Side-chain changes in an antibody Fv modelled against oxidase ustYa

The site on oxidase ustYa from Agaricineae posed a mixed chemical problem: a binder had to cover aromatic rings and proline-rich loops while satisfying histidines, scattered charges and exposed backbone. All structures and binding effects described here were predicted by computation, not measured.

Target sequence: MTFNDTVHYGLHDVKEWESLTPPGNGWVVLEPGPRSYAVTMYHQLHCLNAMRYDLTQSKIGKIPTAAELGHAHHCYNYIRQGLQCGLDLTLDWRHDGVGGTAHVCRDWTQIRAFMEQNYRKHPMYYT

Starting Fv: VH: QVQLQQSGAELAKPGASVNLSCKASGYSLTYIAIHWVKQRPGQGLEWIGYIFLYDGFTSYNQQFKDKATLTADKSSSTAYMQLSRLTYEDSSVYYCARGKRLFGFGPLGLDVWGTGTTVTVSS VL: DVLMTQIPLSLPVSLGDQASISCRSSQNLGEDDGDILLEWYLQKPGQSPKLLIYKVSNRASGVPDRFSGSGSGTDFTLKISRVEAEDLGVYYCFQRQNFTATFGSGTKLEIK

Co-folded model of the target and the binder:
């Protein structure tokens, strides 16, 4: 995957941001139990979208509640831990005006496909 | 932040059909389900069914399979319930309620409810 | 289909009393090692139902800590530690463990 600047995922591109999360909002239900689990990558994407939303609300003068601030602290901390745990050590040599750097990534599209199948098996857990 | 706005009261004759609507508004509407609940005057709650707005998947209480038809318009975030072949027993308040899974929490149940639509069947 | 049986059907109390409402399912809804989609709702006169408890024991946002839920398998309980006037109304248990859902018959909490 090449990391590039894009014209996508802007501050107000709400539907594009929401599309990053599969049906079930990043949760998966597994047997036995059944028990639900939050997939960490999707949790981080949710946190990033929540931070985007919070910024849009701050720009129009909204004062966050204590609960909203607590959620924001959770989101910053969760993303920080995810970045450290993921340990992407790709060396990004910056040339101003040059294209992005290639990174070796796991194929998250296989996980997306699994989750789109899985939510149909336990629909009440996702709603 | 999510609100459910239900359509207005309905007066119908026996044998007719009525269409009820439930419009969701607010933030993060992509993966919601709308549940429908019946309550006759002085009686308890009866679950009718639900529809998942993302893909139109439905599930019904077997007692309502031949009475209620659930549909949705994804682009307007609106769920619809048609009640057919109305009888006096269909005179009730009909609620819609949202089911959704929020991040950081497990399944939350029906955390947002409409105010209900009264259907009156009389000759 | 899963039947939900509530006991009692009517529960007269004095303000400040502890109240306990039981709900029993006709099928096992699961054990402590899984997620059990068992919920409690309060409907006050002239109002829509309000979610109190989800996943057996989790209080919904804004629900006071005097409400607690417990149970597993087929037997579930809602407790109110100190009944207040705003707690009066009809309580329903609700299961949605599989493809369909069921309300209990309701328990009316009222002043004696």
């Amino acid at each position: 995957m090449t990391f590039n600047d894009t014209v996508h995922y802007g501050l107000h591109d709400v539907k594009e941001w929401e599309s990053l999360t599969p049906p079930g909002n990043g949760w998966v239900v597994l047997e036995p139990g059944p028990r639900s689990y939050a997939v960490t990558m999707y949790h981080q994407l949710h946190c990033l979208n929540a931070m985007r939303y919070d910024l849009t609300q701050s720009k129009i003068g909204k004062i966050p509640t204590a609960a909203e601030l607590g959620h924001a602290h959770h989101c910053y901390n969760y993303i920080r831990q995810g970045l450290q745990c993921g340990l992407d050590l790709t060396l990004d040599w910056r040339h101003d005006g040059v294209g992005g750097t290639a990174h070796v990534c796991r194929d998250w599209t296989q996980i997306r496909a699994f989750m789109e199948q899985n939510y149909r098996k336990h629909p009440m857990y996702y709603t | 932040q999510v609100q459910l706005q239900q359509s207005g009261a309905e007066l119908a004759k026996p044998g007719a059909s009525v269409n009820l609507s439930c419009k969701a508004s607010g933030y993060s509407l992509t993966y919601i389900a709308i549940h429908w609940v019946k309550q006759r005057p002085g009686q308890g709650l009866e679950w009718i069914g639900y529809i998942f707005l993302y893909d139109g998947f439905t599930s019904y209480n077997q007692q309502f399979k031949d009475k209620a038809t659930l549909t949705a318009d994804k682009s307007s975030s609106t769920a619809y319930m048609q009640l057919s072949r109305l009888t006096y027993e269909d005179s009730s308040v009909y609620y819609c309620a949202r089911g959704k899974r929020l991040f950081g929490f497990g399944p939350l149940g029906l955390d947002v409810w409409g105010t209900g639509t009264t259907v009156t069947v009389s000759s | 289909d899963v039947l939900m049986t509530q006991i009692p059907l009517s529960l007269p109390v004095s303000l400040g009393d502890q109240a306990s409402i039981s709900c029993r399912s006709s099928q096992n809804l699961g054990e402590d090692d899984g997620d059990i989609l068992l919920e409690w709702y309060l409907q006050k006169p002239g109002q829509s139902p309000k979610l109190l408890i989800y996943k057996v024991s989790n209080r919904a946002s804004g629900v006071p800590d005097r409400f607690s839920g417990s149970g597993s398998g087929t037997d579930f309980t809602l407790k109110i530690s100190r009944v207040e006037a705003e707690d009066l109304g009809v309580y329903y248990c609700f299961q949605r463990q599989n493809f369909t859902a069921t309300f209990g018959s309701g328990t009316k909490l009222e002043i004696k």

H: and L: mark the binder's heavy and light chains, and target residues have no prefix. Numbering is sequential along each chain. Each candidate was made from, and compared with, the best design so far, called the parent.

(1) Changing S to L at position H:28, Y to D at H:31 and G to R at L:34 weakened predicted binding. H:Y31 had rested against T21, P22 and P23 and hydrogen-bonded to the T21 backbone, whereas the other two residues were peripheral. The candidate had no reliable pose. A short carboxylate would probably cover prolines poorly, although that change was not isolated.

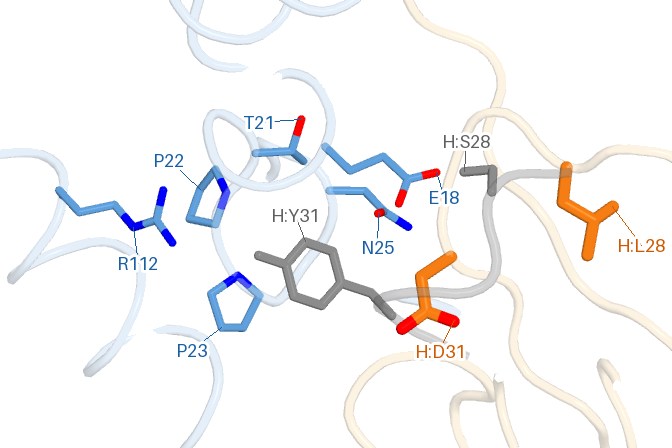
Y to D at H:31 and S to L at H:28 near E18, T21, P22 and P23, with old side chains gray, new ones orange and target residues blue. Here and below, any dashes link polar atoms that lie close in one sampled model; the text counts only contacts that most of the models share.

(2) A to T at position H:33, R to E at H:101 and F to Y at H:103 were together predicted to destabilize the complex. In the parent, H:A33 touched T127, H:R101 lay against W27 and Y126 and hydrogen-bonded to S36, and H:F103 occupied a pocket lined by N25, G26, Y42, H43 and H46. Charge reversal or crowding may have contributed, but no dependable structure emerged to distinguish them.

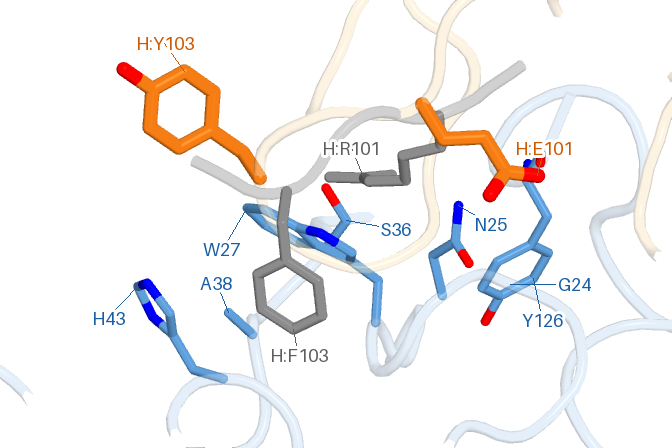
F to Y at H:103 and R to E at H:101, overlaid on the parent's pose beside N25, W27, S36 and H43.

(3) With F to Q at position H:57, predicted binding was stronger, and this candidate became the parent. The phenyl ring had leaned on P123, while glutamine only grazed Y119, R120 and P123. Elsewhere, H:T30 gained packing against E18. A polar group may suit this edge better, though the contacts did not clearly explain the gain.

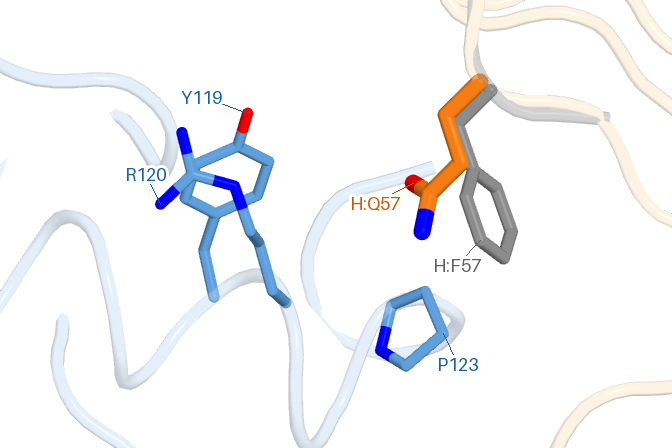
F to Q at H:57 beside Y119, R120 and P123.

(4) Combining R to G at position H:101, F to V at H:103 and G to V at L:30 made predicted binding much weaker. The arginine had covered W27 and the phenylalanine had filled the pocket at H43 and H46, while L:G30 had no persistent contact. The candidate could not be placed with confidence, leaving the cause open.

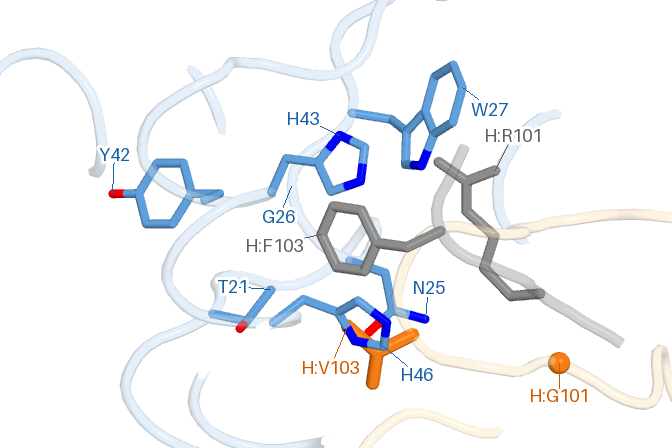
F to V at H:103 and R to G at H:101, overlaid on the parent's pose near N25, W27, H43 and H46.

(5) G to V at position L:30 alone was predicted to destabilize the complex severely. Again no reliable pose resulted. Since the glycine had no lasting contact to lose, CDR-L1 may have needed a backbone shape that branched valine resists. This change could have sufficed to explain candidate 4.

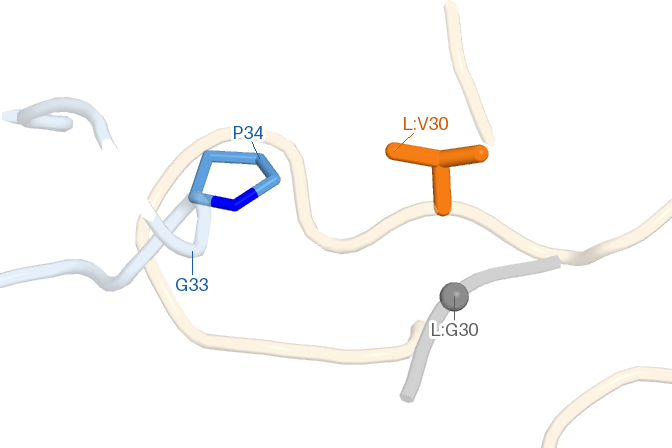
G to V at L:30, overlaid on the parent's pose near G33 and P34.

(6) For F to Y at position H:103, F to D at H:105 and R to D at L:96, predicted binding was far weaker. H:F103 had occupied the pocket, H:F105 had skimmed W27, and L:R96 had hydrogen-bonded to the backbones of M124 and T127. Aspartate cannot replace arginine as a donor, a plausible cost, but the candidate's pose was too uncertain to confirm it.

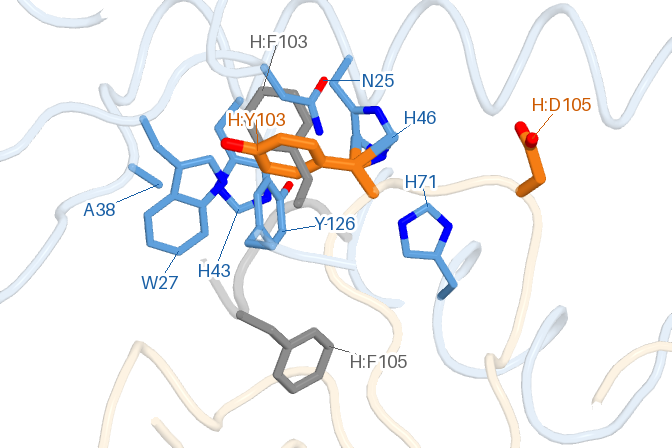
F to Y at H:103 and F to D at H:105 among N25, W27, H43, H46 and H71.

(7) F to V at position H:103, F to W at H:105 and D to S at H:111 were predicted to stabilize the complex, and all were carried forward. Valine kept the pocket contacts and added A38 and a backbone hydrogen bond with N25. Tryptophan reached H71 and H74, where its broad ring probably buried more surface. Position H:111 had no steady contact before or after, and no single change could be credited.

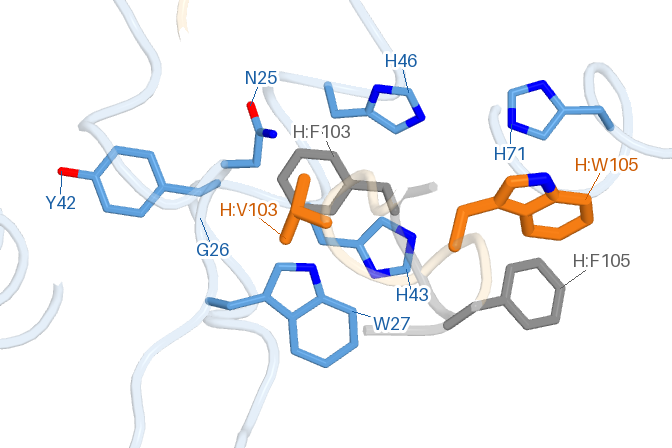
F to V at H:103 and F to W at H:105 with N25, W27, H43, H46 and H71.

(8) Changing G to L at position H:99, K to A at H:100 and R to G at H:101 strengthened predicted binding, giving a new parent. Leucine settled against Y126 and T127, H:100 remained out of contact, and the arginine's interactions with N25, W27, S36 and Y125 disappeared. CDR-H3 rearranged: H:W105 now occupied the pocket, and H:V103 lay against A67, E68 and H71. New hydrogen bonds joined H:Q1 to Y53, H:L29 to E18 and H:H35 to T127. Together, the changes may have permitted a closer overall fit.

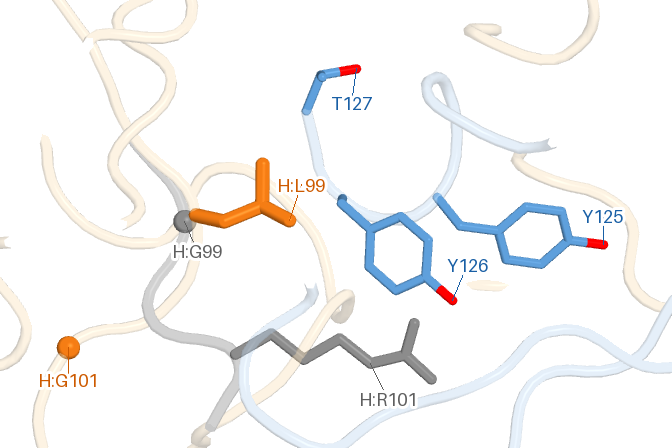
R to G at H:101 and G to L at H:99 near Y125, Y126 and T127, with the old binder overlaid on the new pose.

(9) L to F at position H:99, L to R at H:102 and P to W at H:107 yielded weaker predicted binding. Phenylalanine lost leucine's hold on Y126 and T127, perhaps because its rigid ring fitted poorly. Arginine formed a salt bridge with D54 but left A50, and tryptophan exchanged W27 for S36. H:Y27 also lost contacts with H46. The new ion pair apparently did not repay these losses.

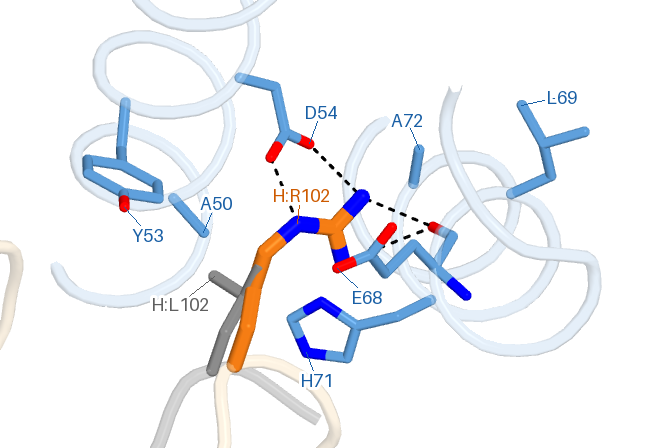
L to R at H:102 among A50, Y53, D54, E68 and H71.

(10) L to N at position H:29, F to I at H:52 and G to E at L:34 were predicted to destabilize the complex greatly. Isoleucine kept Y119 and added T127, and glutamate met G33 and P34. However, H:29 traded its hydrogen bond to E18 for one to N25, while H:Y27 lost A50 and its bond to the H46 backbone. Disturbance of CDR-H1 may have outweighed the added contacts.

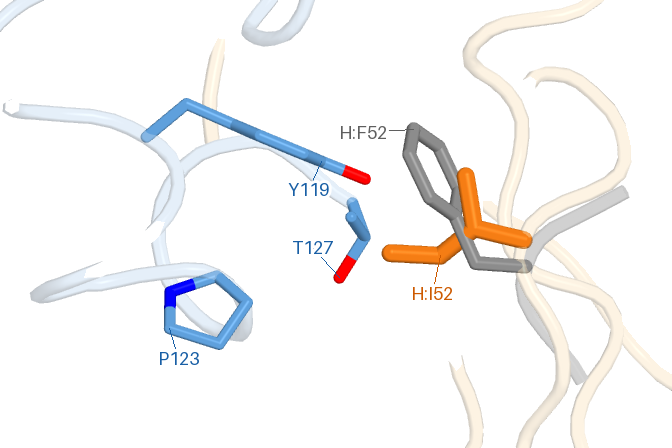
F to I at H:52 beside Y119, P123 and T127.

(11) After D to N at position L:35, R to G at L:96 and F to G at L:99, predicted binding was much weaker. L:D35 had hydrogen-bonded to P34 and S36, L:R96 had bonded to the M124 backbone, and L:F99 had covered P123 and M124. No trustworthy pose remained. The glycines probably removed much of the light chain's grip, and the amide's own effect was unresolved.

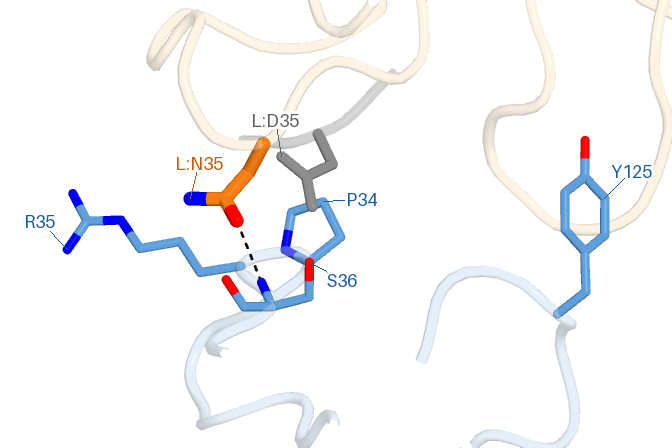
D to N at L:35 with P34, R35, S36 and Y125.

(12) Changing Y to A at position H:27, L to I at H:29 and D to V at L:33 weakened predicted binding. Tyrosine had hydrogen-bonded to H46 and stretched along H46, N49, A50 and Y53, whereas alanine reached only Y53. Isoleucine retained the E18 bond and added V14, and L:V33 took over from L:D32 in bonding to R35 through its backbone. Uncovering the helix seemed the likeliest cost.

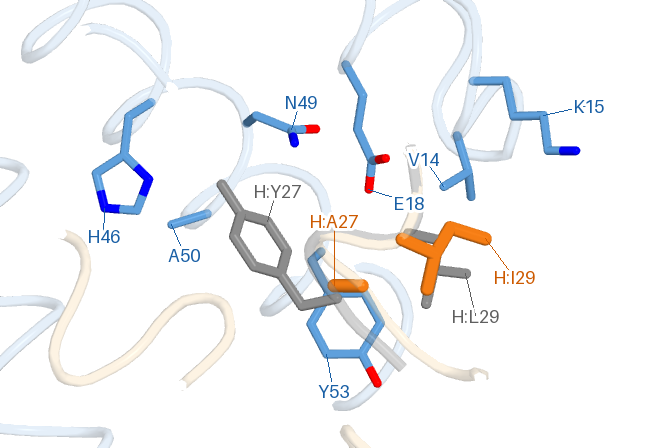
Y to A at H:27 and L to I at H:29 near V14, E18, H46, N49 and Y53.

(13) With L to Y at position H:29, Y to E at H:31 and D to S at L:35, the complex was predicted to be far less stable. The old residues had engaged E18, the T21 to P23 loop and S36, respectively. No pose could be assigned confidently. As in candidate 1, an acid replaced the ring over the prolines, but the accompanying changes could also have been responsible.

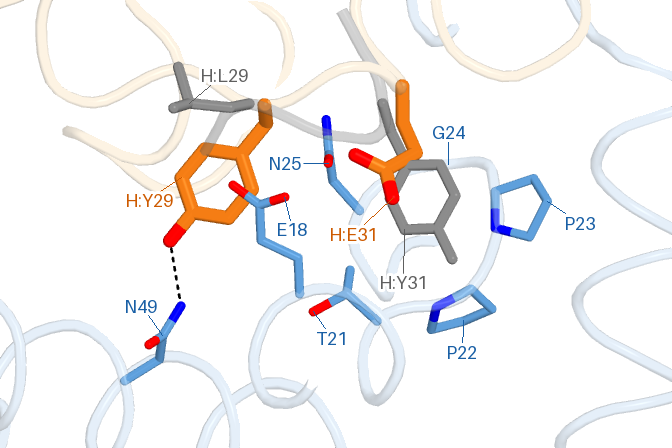
Y to E at H:31 and L to Y at H:29 beside E18, T21, P22, P23 and N25.

(14) The single change W to L at position H:105 was predicted to destabilize the complex. Tryptophan had contacted N25, W27, A38, H43 and H46 and hydrogen-bonded to the N25 backbone. Leucine, smaller and lacking a side-chain donor, merely brushed W27. H:V103 picked up N25 and H46, apparently without making up for the indole.

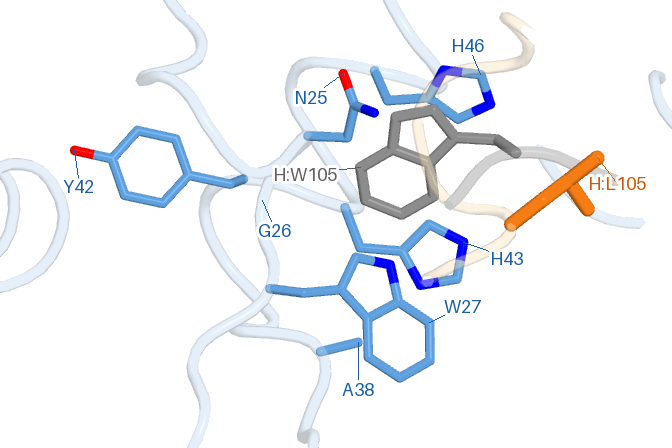
W to L at H:105 among N25, W27, A38, H43 and H46.

(15) Y to D at position H:54 left predicted binding weaker. The ring had lain against P23, whereas aspartate found no steady partner. Hydrogen bonds to E18, Y53 and the H46 backbone were also lost, despite extra packing by H:F52 and H:W105. This suggested that proline's nonpolar face was better matched by a ring than by a charge.

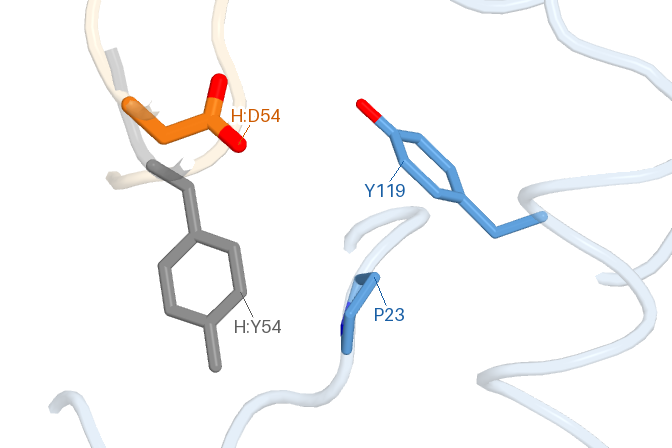
Y to D at H:54 near P23 and Y119.

Candidate 8 was the best overall, with predicted binding far stronger than at the start and an interface modelled with moderate confidence. It carried H:Q57, H:L99, H:A100, H:G101, H:V103, H:W105 and H:S111, with the light chain unchanged.

Final Fv: VH: QVQLQQSGAELAKPGASVNLSCKASGYSLTYIAIHWVKQRPGQGLEWIGYIFLYDGQTSYNQQFKDKATLTADKSSSTAYMQLSRLTYEDSSVYYCARLAGLVGWGPLGLSVWGTGTTVTVSS VL: DVLMTQIPLSLPVSLGDQASISCRSSQNLGEDDGDILLEWYLQKPGQSPKLLIYKVSNRASGVPDRFSGSGSGTDFTLKISRVEAEDLGVYYCFQRQNFTATFGSGTKLEIK

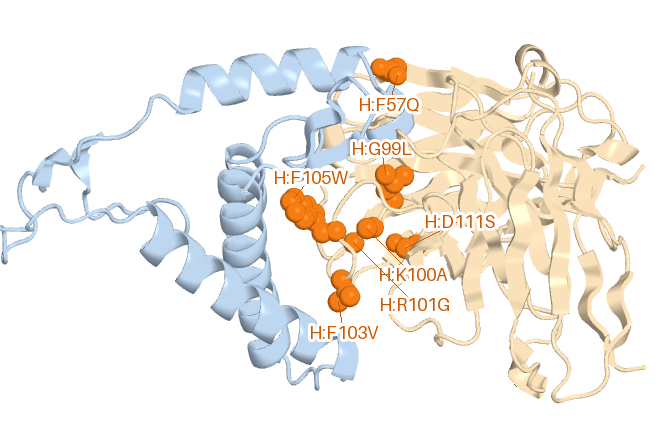
The final complex, with the target pale blue, the binder pale orange and side chains that differ from the start as orange spheres.

The predictions favored aromatic coverage of this target, supported by hydrogen bonds to its backbone. Single changes supported tryptophan at H:105 in the histidine-lined pocket, tyrosine at H:54 on P23, polar glutamine at H:57 and glycine at L:30. Grouped changes pointed less directly to tyrosines at H:27 along the H46 helix and H:31 over the prolines, and to aliphatic residues at H:99, H:102 and H:103 around a flexible H:101. They also favored keeping L:D35 at S36, the donor L:R96 at M124 and the ring of L:F99 on P123. The predictions disfavored acids facing the prolines, valine at L:30, a smaller replacement for the pocket tryptophan, and new contacts gained at the expense of CDR-H1's hold on the target.